# Side-chain replacements in a minibinder against an acyl-CoA thioesterase

The starting design was a 65-residue minibinder that laid its second strand along an exposed strand of the target, an acyl-CoA thioesterase from Nocardioides sp., with two helices covering the neighboring surface. All structures and binding effects here were computed, and none has been tested experimentally.

Target: MNDPDPTGRVRPGSARPASYSRVSLAEIARLPQANVHGTLHGGEILKMADSAAGVASRRHCGMTTVTRAIEGASFEVPVEVGSLVYATASVVSTGRTSIRVSVLIENEPLSTPTPGERTRVAEVVFVMVAIGEDGRPVPVPGLAEEPDQPVGESAPTS

Starting binder: GVKFSYKSKLSGTTYRFKFPGSSEELLEMLESFLESSKKKGEDKAFIEDWEEVVEAFKKWAEENQ

Backbone model:
């Protein structure tokens, strides 16, 4: 297994695994973002997801990216004001100039007796396109398999 | 809840939404995201595509009241 450089970056143009660019943003759902029922507006959820996809895609390719499309959005439950909301963005595929990013939205109600438990709220798939300084699409690195991870040394003894 | 699927005439992209709330709530979400995207100066082709999706959803919702 190769030692990563101190910055964790690979050479431009090299394929990169999803873990290289994975990002999780966290935010508390606040009253200005709430609807009349005391839950977070769905548009705020999409904005957060789009931001997370923007970060992940920029990390993946090292270039400016723009949202080209949203291929799917599946919402399960509303987010209550006062919940901690997570948006976790992972690259799931690449084309020549495009990066597909899946964003999982979860909430952690802060008033729950089981702190740290998350409920799946939504899953949104973004298609991002890398653009050069002239605004034209540019090639992106491919998606690599995750590096091997040693498992047996810390495996459960049960 | 609402399940809505639409293939954009402009891009050919298929947009799929599964949403537990009302049609009015989903419309609010789509319109709010459109407004935010315009304000950020998002890609023009995406904005036009999303505008088509919003209009298609409005029409679909009226037919499925």
């Amino acid at each position: 297994m190769n030692d990563p450089d101190p910055t964790g970056r690979v050479r431009p143009g090299s394929a990169r695994p999803a873990s290289y660019s994975r990002v999780s943003l966290a935010e508390i759902a606040r009253l200005p973002q709430a609807n009349v029922h005391g839950t977070l507006h769905g548009g705020e959820i999409l904005k957060m997801a789009d931001s997370a996809a923007g970060v992940a895609s920029r990390r993946h390719c090292g270039m400016t990216t723009v949202t080209r499309a949203i291929e799917g959005a599946s919402f399960e439950v509303p987010v209550e004001v006062g919940s901690l909301v997570y948006a976790t963005a992972s690259v799931v595929s690449t084309g020549r100039t495009s990066i597909r990013v899946s964003v999982l939205i979860e909430n952690e109600p802060l008033s729950t007796p089981t702190p740290g438990e998350r409920t799946r709220v939504a899953e949104v798939v973004f298609v991002m396109v890398a653009i050069g300084e002239d605004g034209r699409p540019v090639p992106v690195p491919g998606l690599a398999e995750e590096p091997d991870q040693p498992v047996g040394e810390s495996a459960p003894t049960s | 809840g609402v399940k809505f699927s639409y293939k954009s005439k402009l891009s050919g992209t298929t947009y799929r939404f599964k949403f537990p709330g009302s049609s009015e709530e989903l419309l609010e979400m789509l319109e709010s995201f459109l407004e935010s995207s315009k304000k950020k100066g998002e890609d023009k082709a995406f904005i036009e595509d999303w505008e088509e999706v919003v209009e298609a959803f409005k029409k679909w919702a009226e037919e499925n009241q």

Binder Arg16 and Lys18 paired through their backbones with the target strand at Ala73 and Phe75. From the binder's helices, Met29, Phe33, Phe46 and Trp50 covered a largely nonpolar patch around target Leu46, Ile70 and Phe75. Every replacement below was made in the binder, and "the parent" means the best design at that point.

## Trial 1: R16Y

Arg16 shared a backbone hydrogen bond with target Ala73. The R16Y variant's affinity was estimated to be far lower than the parent's, and no reliable complex emerged. Tyrosine can form the same backbone bond, so the contacts did not explain the loss.

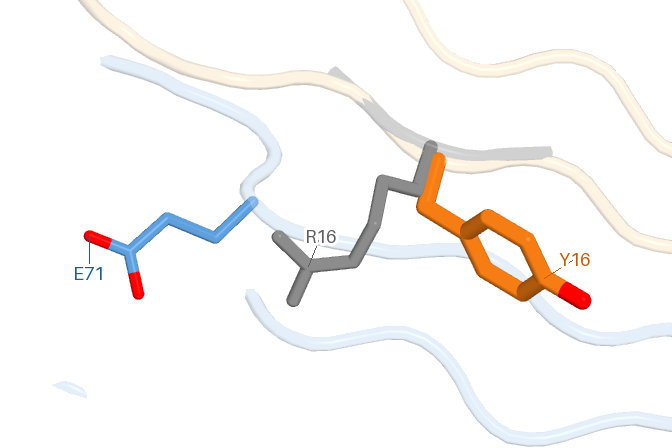
R16Y near target Glu71, with the old side chain gray, the new one orange and target residues blue. Throughout, dashed lines are the polar contacts of just the one model drawn; some don't hold up in repeat predictions, and the text doesn't count them.

## Trial 2: F33H and K40E

Phe33 lay against target Leu46, Lys47, Asp50 and Ile70, while binder Lys40 formed a salt bridge with that aspartate. Predicted affinity decreased. His33 retained only target Leu46 and Asp50, and Glu40 paired with target Lys47. The smaller, more polar ring probably covered the patch less well, though the replacements were not separated.

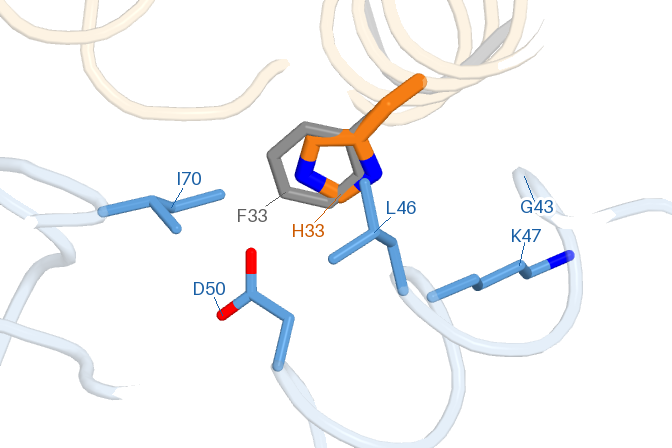
F33H among target Leu46, Lys47, Asp50 and Ile70.

## Trial 3: F19Q and K40L

Phe19 rested on target Phe75, and Lys40 paired with target Asp50. The modeled effect on binding was strongly detrimental. The binder could not be placed with confidence, plausibly because it had given up an aromatic contact and a charge pair together.

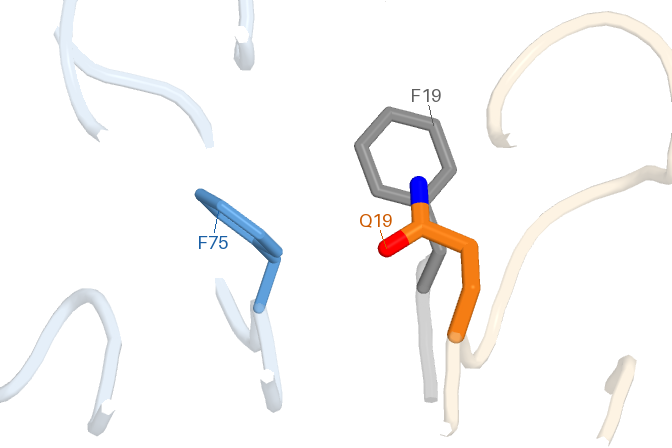
F19Q beside target Phe75.

## Trial 4: D43E and F46E

Asp43 touched target Val66 and formed a salt bridge with target Arg68, while Phe46 spanned target Thr67 through Ile70. Affinity was estimated to be far below the parent's, with no dependable binding mode. Putting a carboxylate where a nonpolar ring had packed was the likelier cause.

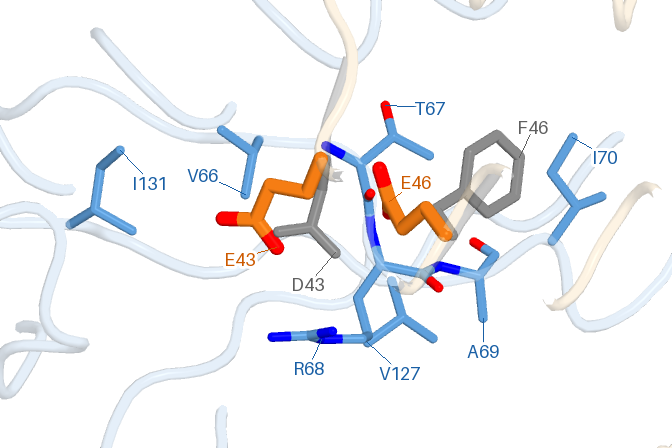
D43E and F46E overlaid on the parent's pose, near target Val66 through Ile70.

## Trial 5: R16F and F33E

Arg16 paired with the backbone of target Ala73, and Phe33 covered the patch at target Leu46 and Ile70. Predicted affinity fell sharply, leaving the complex uncertain. Glu33 may have been repelled by target Asp50, but an aromatic at binder position 16 had already been damaging alone.

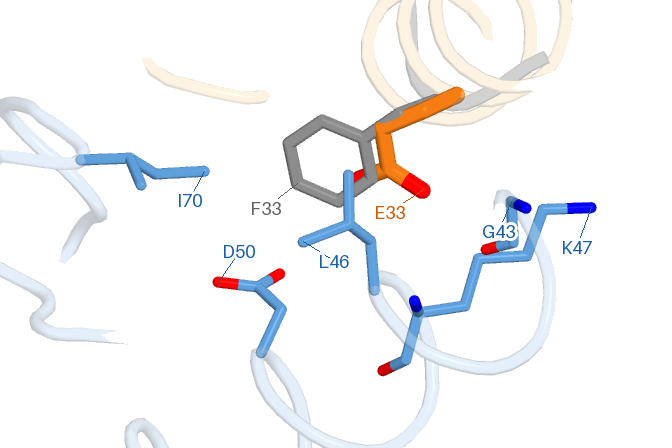
F33E overlaid on the parent's pose, near target Leu46, Lys47, Asp50 and Ile70.

## Trial 6: P20E and E25Y

Pro20, in a loop, sat against target Phe75 and Glu76, while Glu25 in the first helix grazed target His37. The computed effect on binding was detrimental. Glu20 kept the contact with target Glu76 and gained a backbone bond to target Phe75, and Tyr25 hydrogen-bonded to the backbone of target Leu40. Losing proline's rigidity may have outweighed these additions.

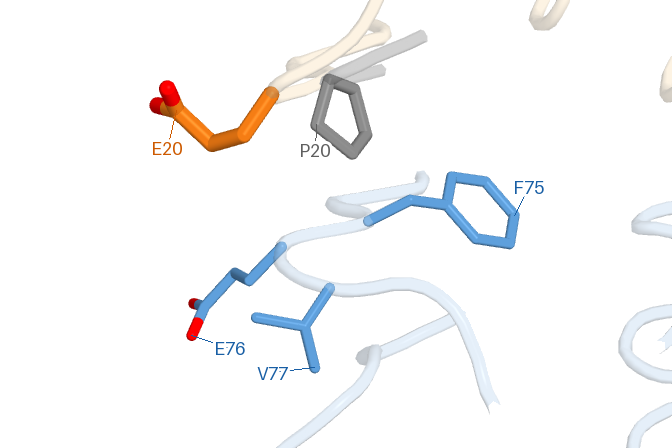
P20E beside target Phe75, Glu76 and Val77.

## Trial 7: T13H

Thr13, on the second strand, only brushed target Ala69. The variant's affinity was estimated to be close to the parent's, so the parent stayed. The larger His13 made fuller contact with that alanine, apparently too little to matter in this background.

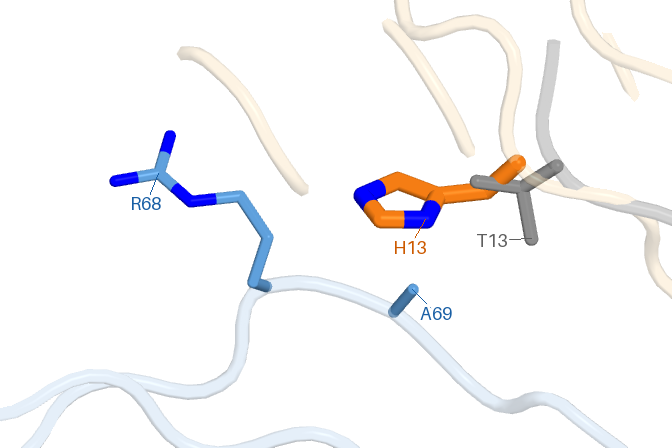
T13H near target Arg68 and Ala69.

## Trial 8: F17N and F46Y

Phe17 covered target Ala73, and Phe46 lay along target Thr67 through Ile70. Predicted affinity decreased steeply, and no convincing complex formed. Asparagine removed nonpolar surface and tyrosine added a hydroxyl that may have been hard to bury, so either could have been responsible.

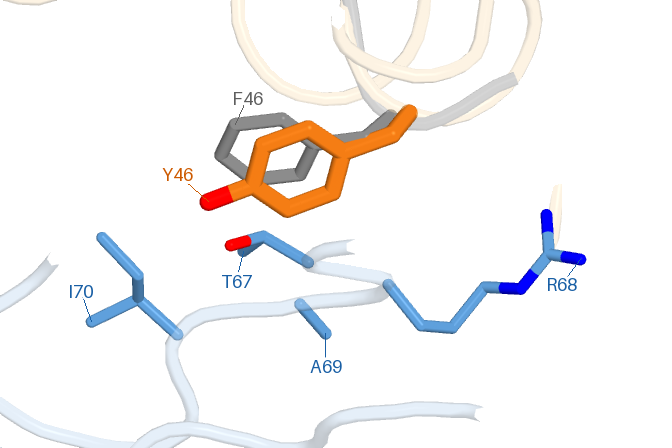
F46Y overlaid on the parent's pose, along target Thr67 through Ile70.

## Trial 9: S37L and D43N

Ser37, in the first helix, had no consistent target contact, while the loop residue Asp43 engaged target Val66 and Arg68. The predicted effect on binding was favorable, and this variant became the parent. Asn43 still touched target Val66 but exchanged the salt bridge for a hydrogen bond to the backbone of target Thr67. Leu37 made no steady contact either. A neutral amide may have suited the strand edge, or leucine may have stabilized the binder's helix.

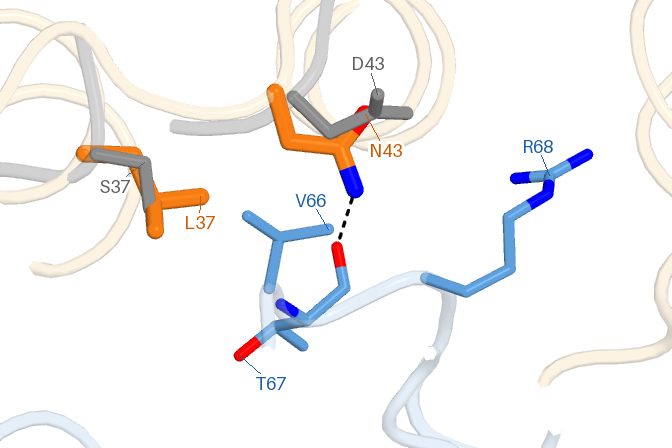
D43N and S37L, with target Val66, Thr67 and Arg68.

## Trial 10: K18F and F46Y

Lys18 made backbone bonds to target Ala73 and Phe75 and leaned on target Ser74. Phe46 covered target Thr67 through Ile70. Estimated affinity was far lower than the parent's, with no trustworthy placement. A second loss involving Tyr46 cast suspicion on its hydroxyl, although a strand replacement accompanied it both times.

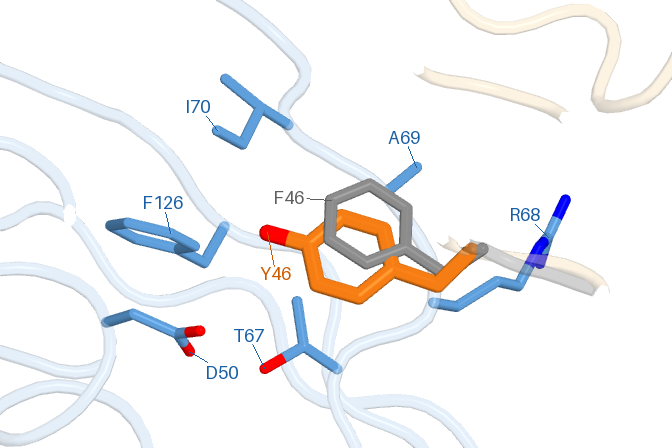
F46Y near target Asp50, Thr67 through Ile70, and Phe126.

## Trial 11: S32R and N43A

Ser32 skimmed target Gly43, and binder Asn43 contacted target Val66 and Thr67. Predicted affinity was maintained, and the parent was kept. Arg32 reached target His41 and formed a salt bridge with target Glu44, whereas Ala43 scarcely met target Thr67. A gain at one site may have offset a loss at the other.

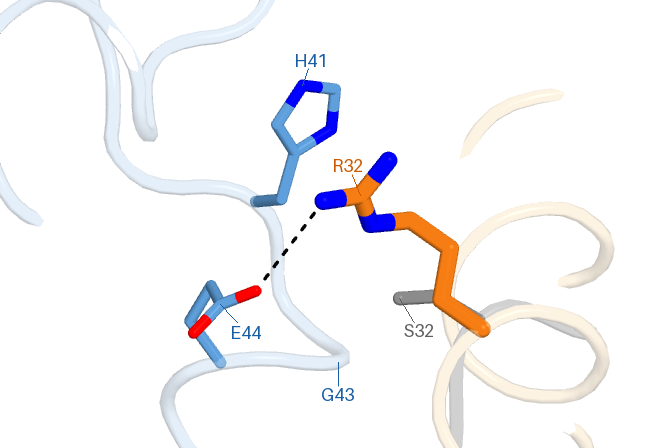
S32R near target His41, Gly43 and Glu44.

## Trial 12: R16I and F46Q

Arg16 was paired with target Ala73, and Phe46 sat over target Thr67 through Ile70. The modeled effect on binding was severely detrimental, with no reliable pose. Glutamine probably made a poor substitute for the ring, though losing the arginine could also have accounted for the result.

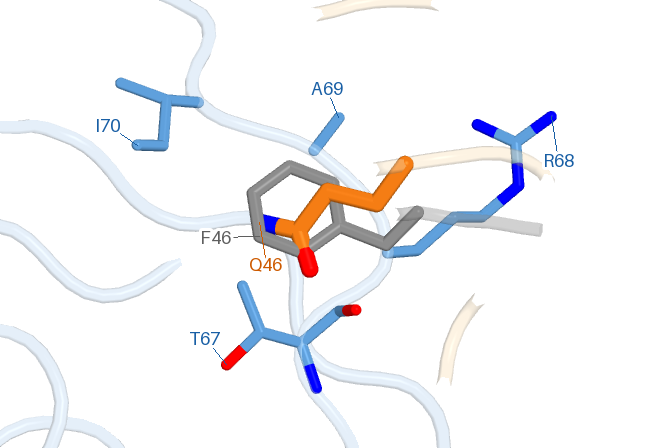
F46Q along target Thr67 through Ile70.

## Trial 13: S36T

Ser36, in the first helix, made glancing contact with target Lys47. Affinity was estimated to be about the same as the parent's, and the replacement was not kept. Thr36 settled against that lysine, but one extra methyl beside a flexible side chain probably offered little.

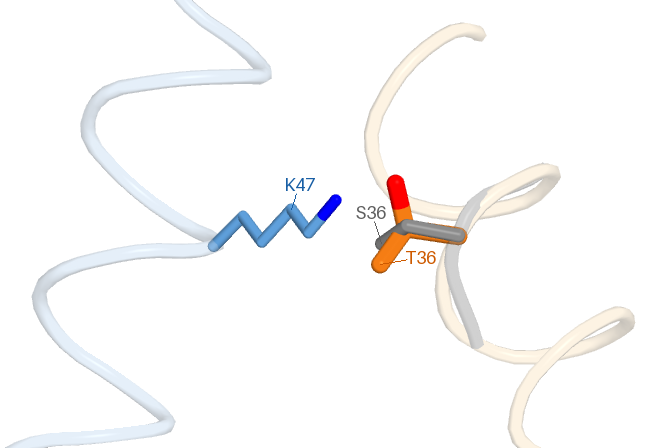
S36T beside target Lys47.

## Trial 14: T13H

Thr13 still only brushed target Ala69, now in a parent carrying S37L and D43N. Predicted affinity increased, and T13H was carried forward. His13 rested on target Ala69 just as in trial 7, so the contacts did not explain the difference. Its value may have depended on the intervening replacements.

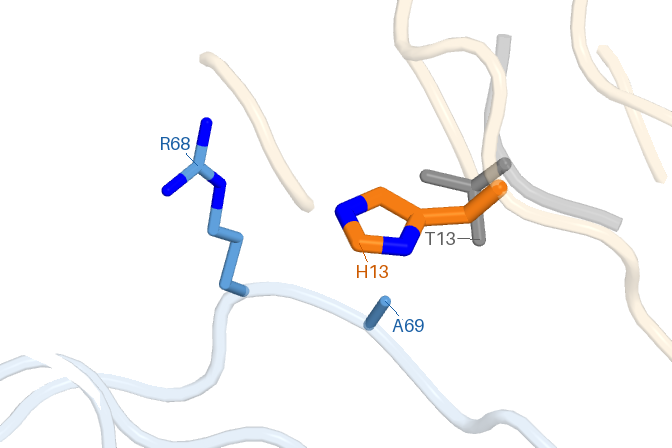
T13H beside target Arg68 and Ala69.

## Trial 15: H13T and N43D

His13 lay on target Ala69, and Asn43 contacted target Val66 and the Thr67 backbone. The computed effect of these reversions on binding was strongly detrimental. Thr13 only grazed target Ala69 and Ile70, while Asp43 touched target Val66 without regaining its original salt bridge. Binder Tyr15 lost target Ala69, although Pro20 gained target Val77. Since Leu37 remained, the histidine, the asparagine or both appeared to matter in their own right.

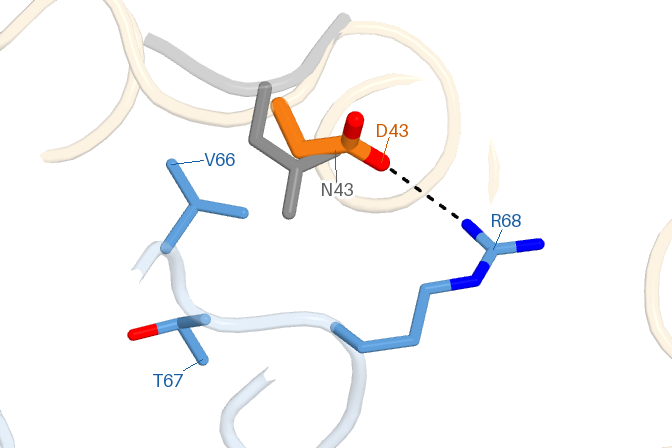
N43D near target Val66, Thr67 and Arg68.

## Trial 16: Y15S and K40E

Tyr15 covered target Ala69 and Ile70, and Lys40 paired with target Asp50. The variant's affinity was estimated to be higher than the parent's, and both replacements were kept. Ser15 hydrogen-bonded to the backbone of target Ile70, while Glu40 hardly reached target Lys47.

Elsewhere, His13 gained a hydrogen bond to target Glu71 and contact with target Val127, Arg16 added a backbone bond to target Glu71, and Asn43 lost touch with target Val66. Removing the bulky tyrosine may have let the strands pair further, although neither replacement was tested alone.

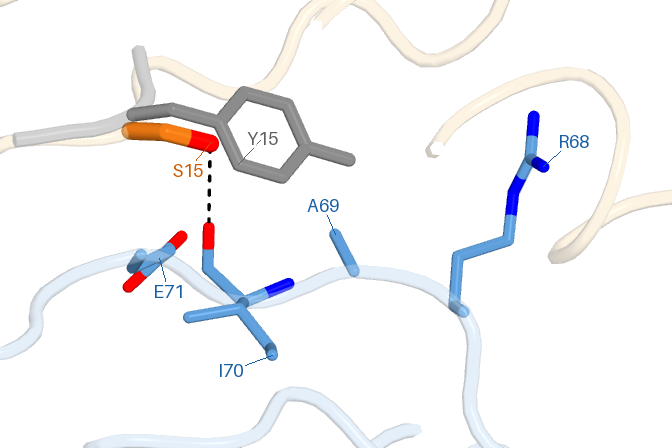
Y15S along target Arg68 through Glu71.

## What this target wants

The best design came from trial 16. It carried T13H, Y15S, S37L, K40E and D43N, had a confidently modeled interface, and was predicted to bind far better than the start.

Final binder: GVKFSYKSKLSGHTSRFKFPGSSEELLEMLESFLESLKKEGENKAFIEDWEEVVEAFKKWAEENQ

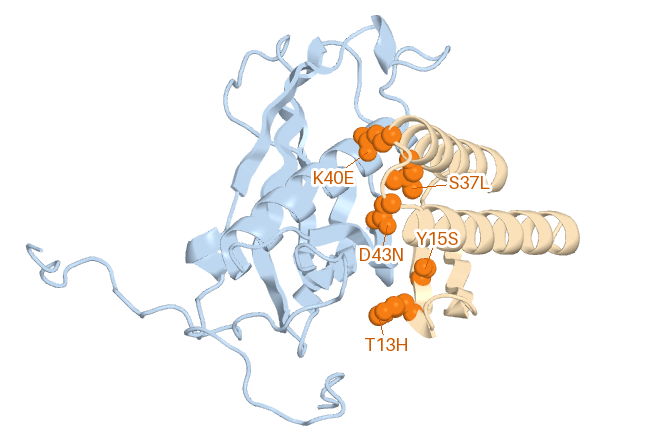
The final complex, with the target pale blue, the binder pale orange and side chains that differ from the start as orange spheres.

The predictions favored a binder strand paired with target Glu71 through Phe75, using the backbones of Arg16 and Lys18 and packing from Phe17, Phe19 and Pro20. Alongside it, the binder's nonpolar Met29, Phe33, Phe46 and Trp50 covered the surface around target Leu46, Ile70 and Phe75. Along target Thr67 through Glu71, the models preferred neutral hydrogen-bonding side chains: histidine at binder position 13, a small serine at 15 and asparagine at 43. The last two arrived with Glu40 and Leu37, respectively, so the credit was shared.

The predictions argued against tyrosine, and possibly other bulky nonpolar residues, at binder position 16. They also disfavored more polar replacements for the interface phenylalanines, though that evidence came entirely from paired changes. Neither starting salt bridge survived in the best design, and adding contacts did not reliably raise predicted affinity.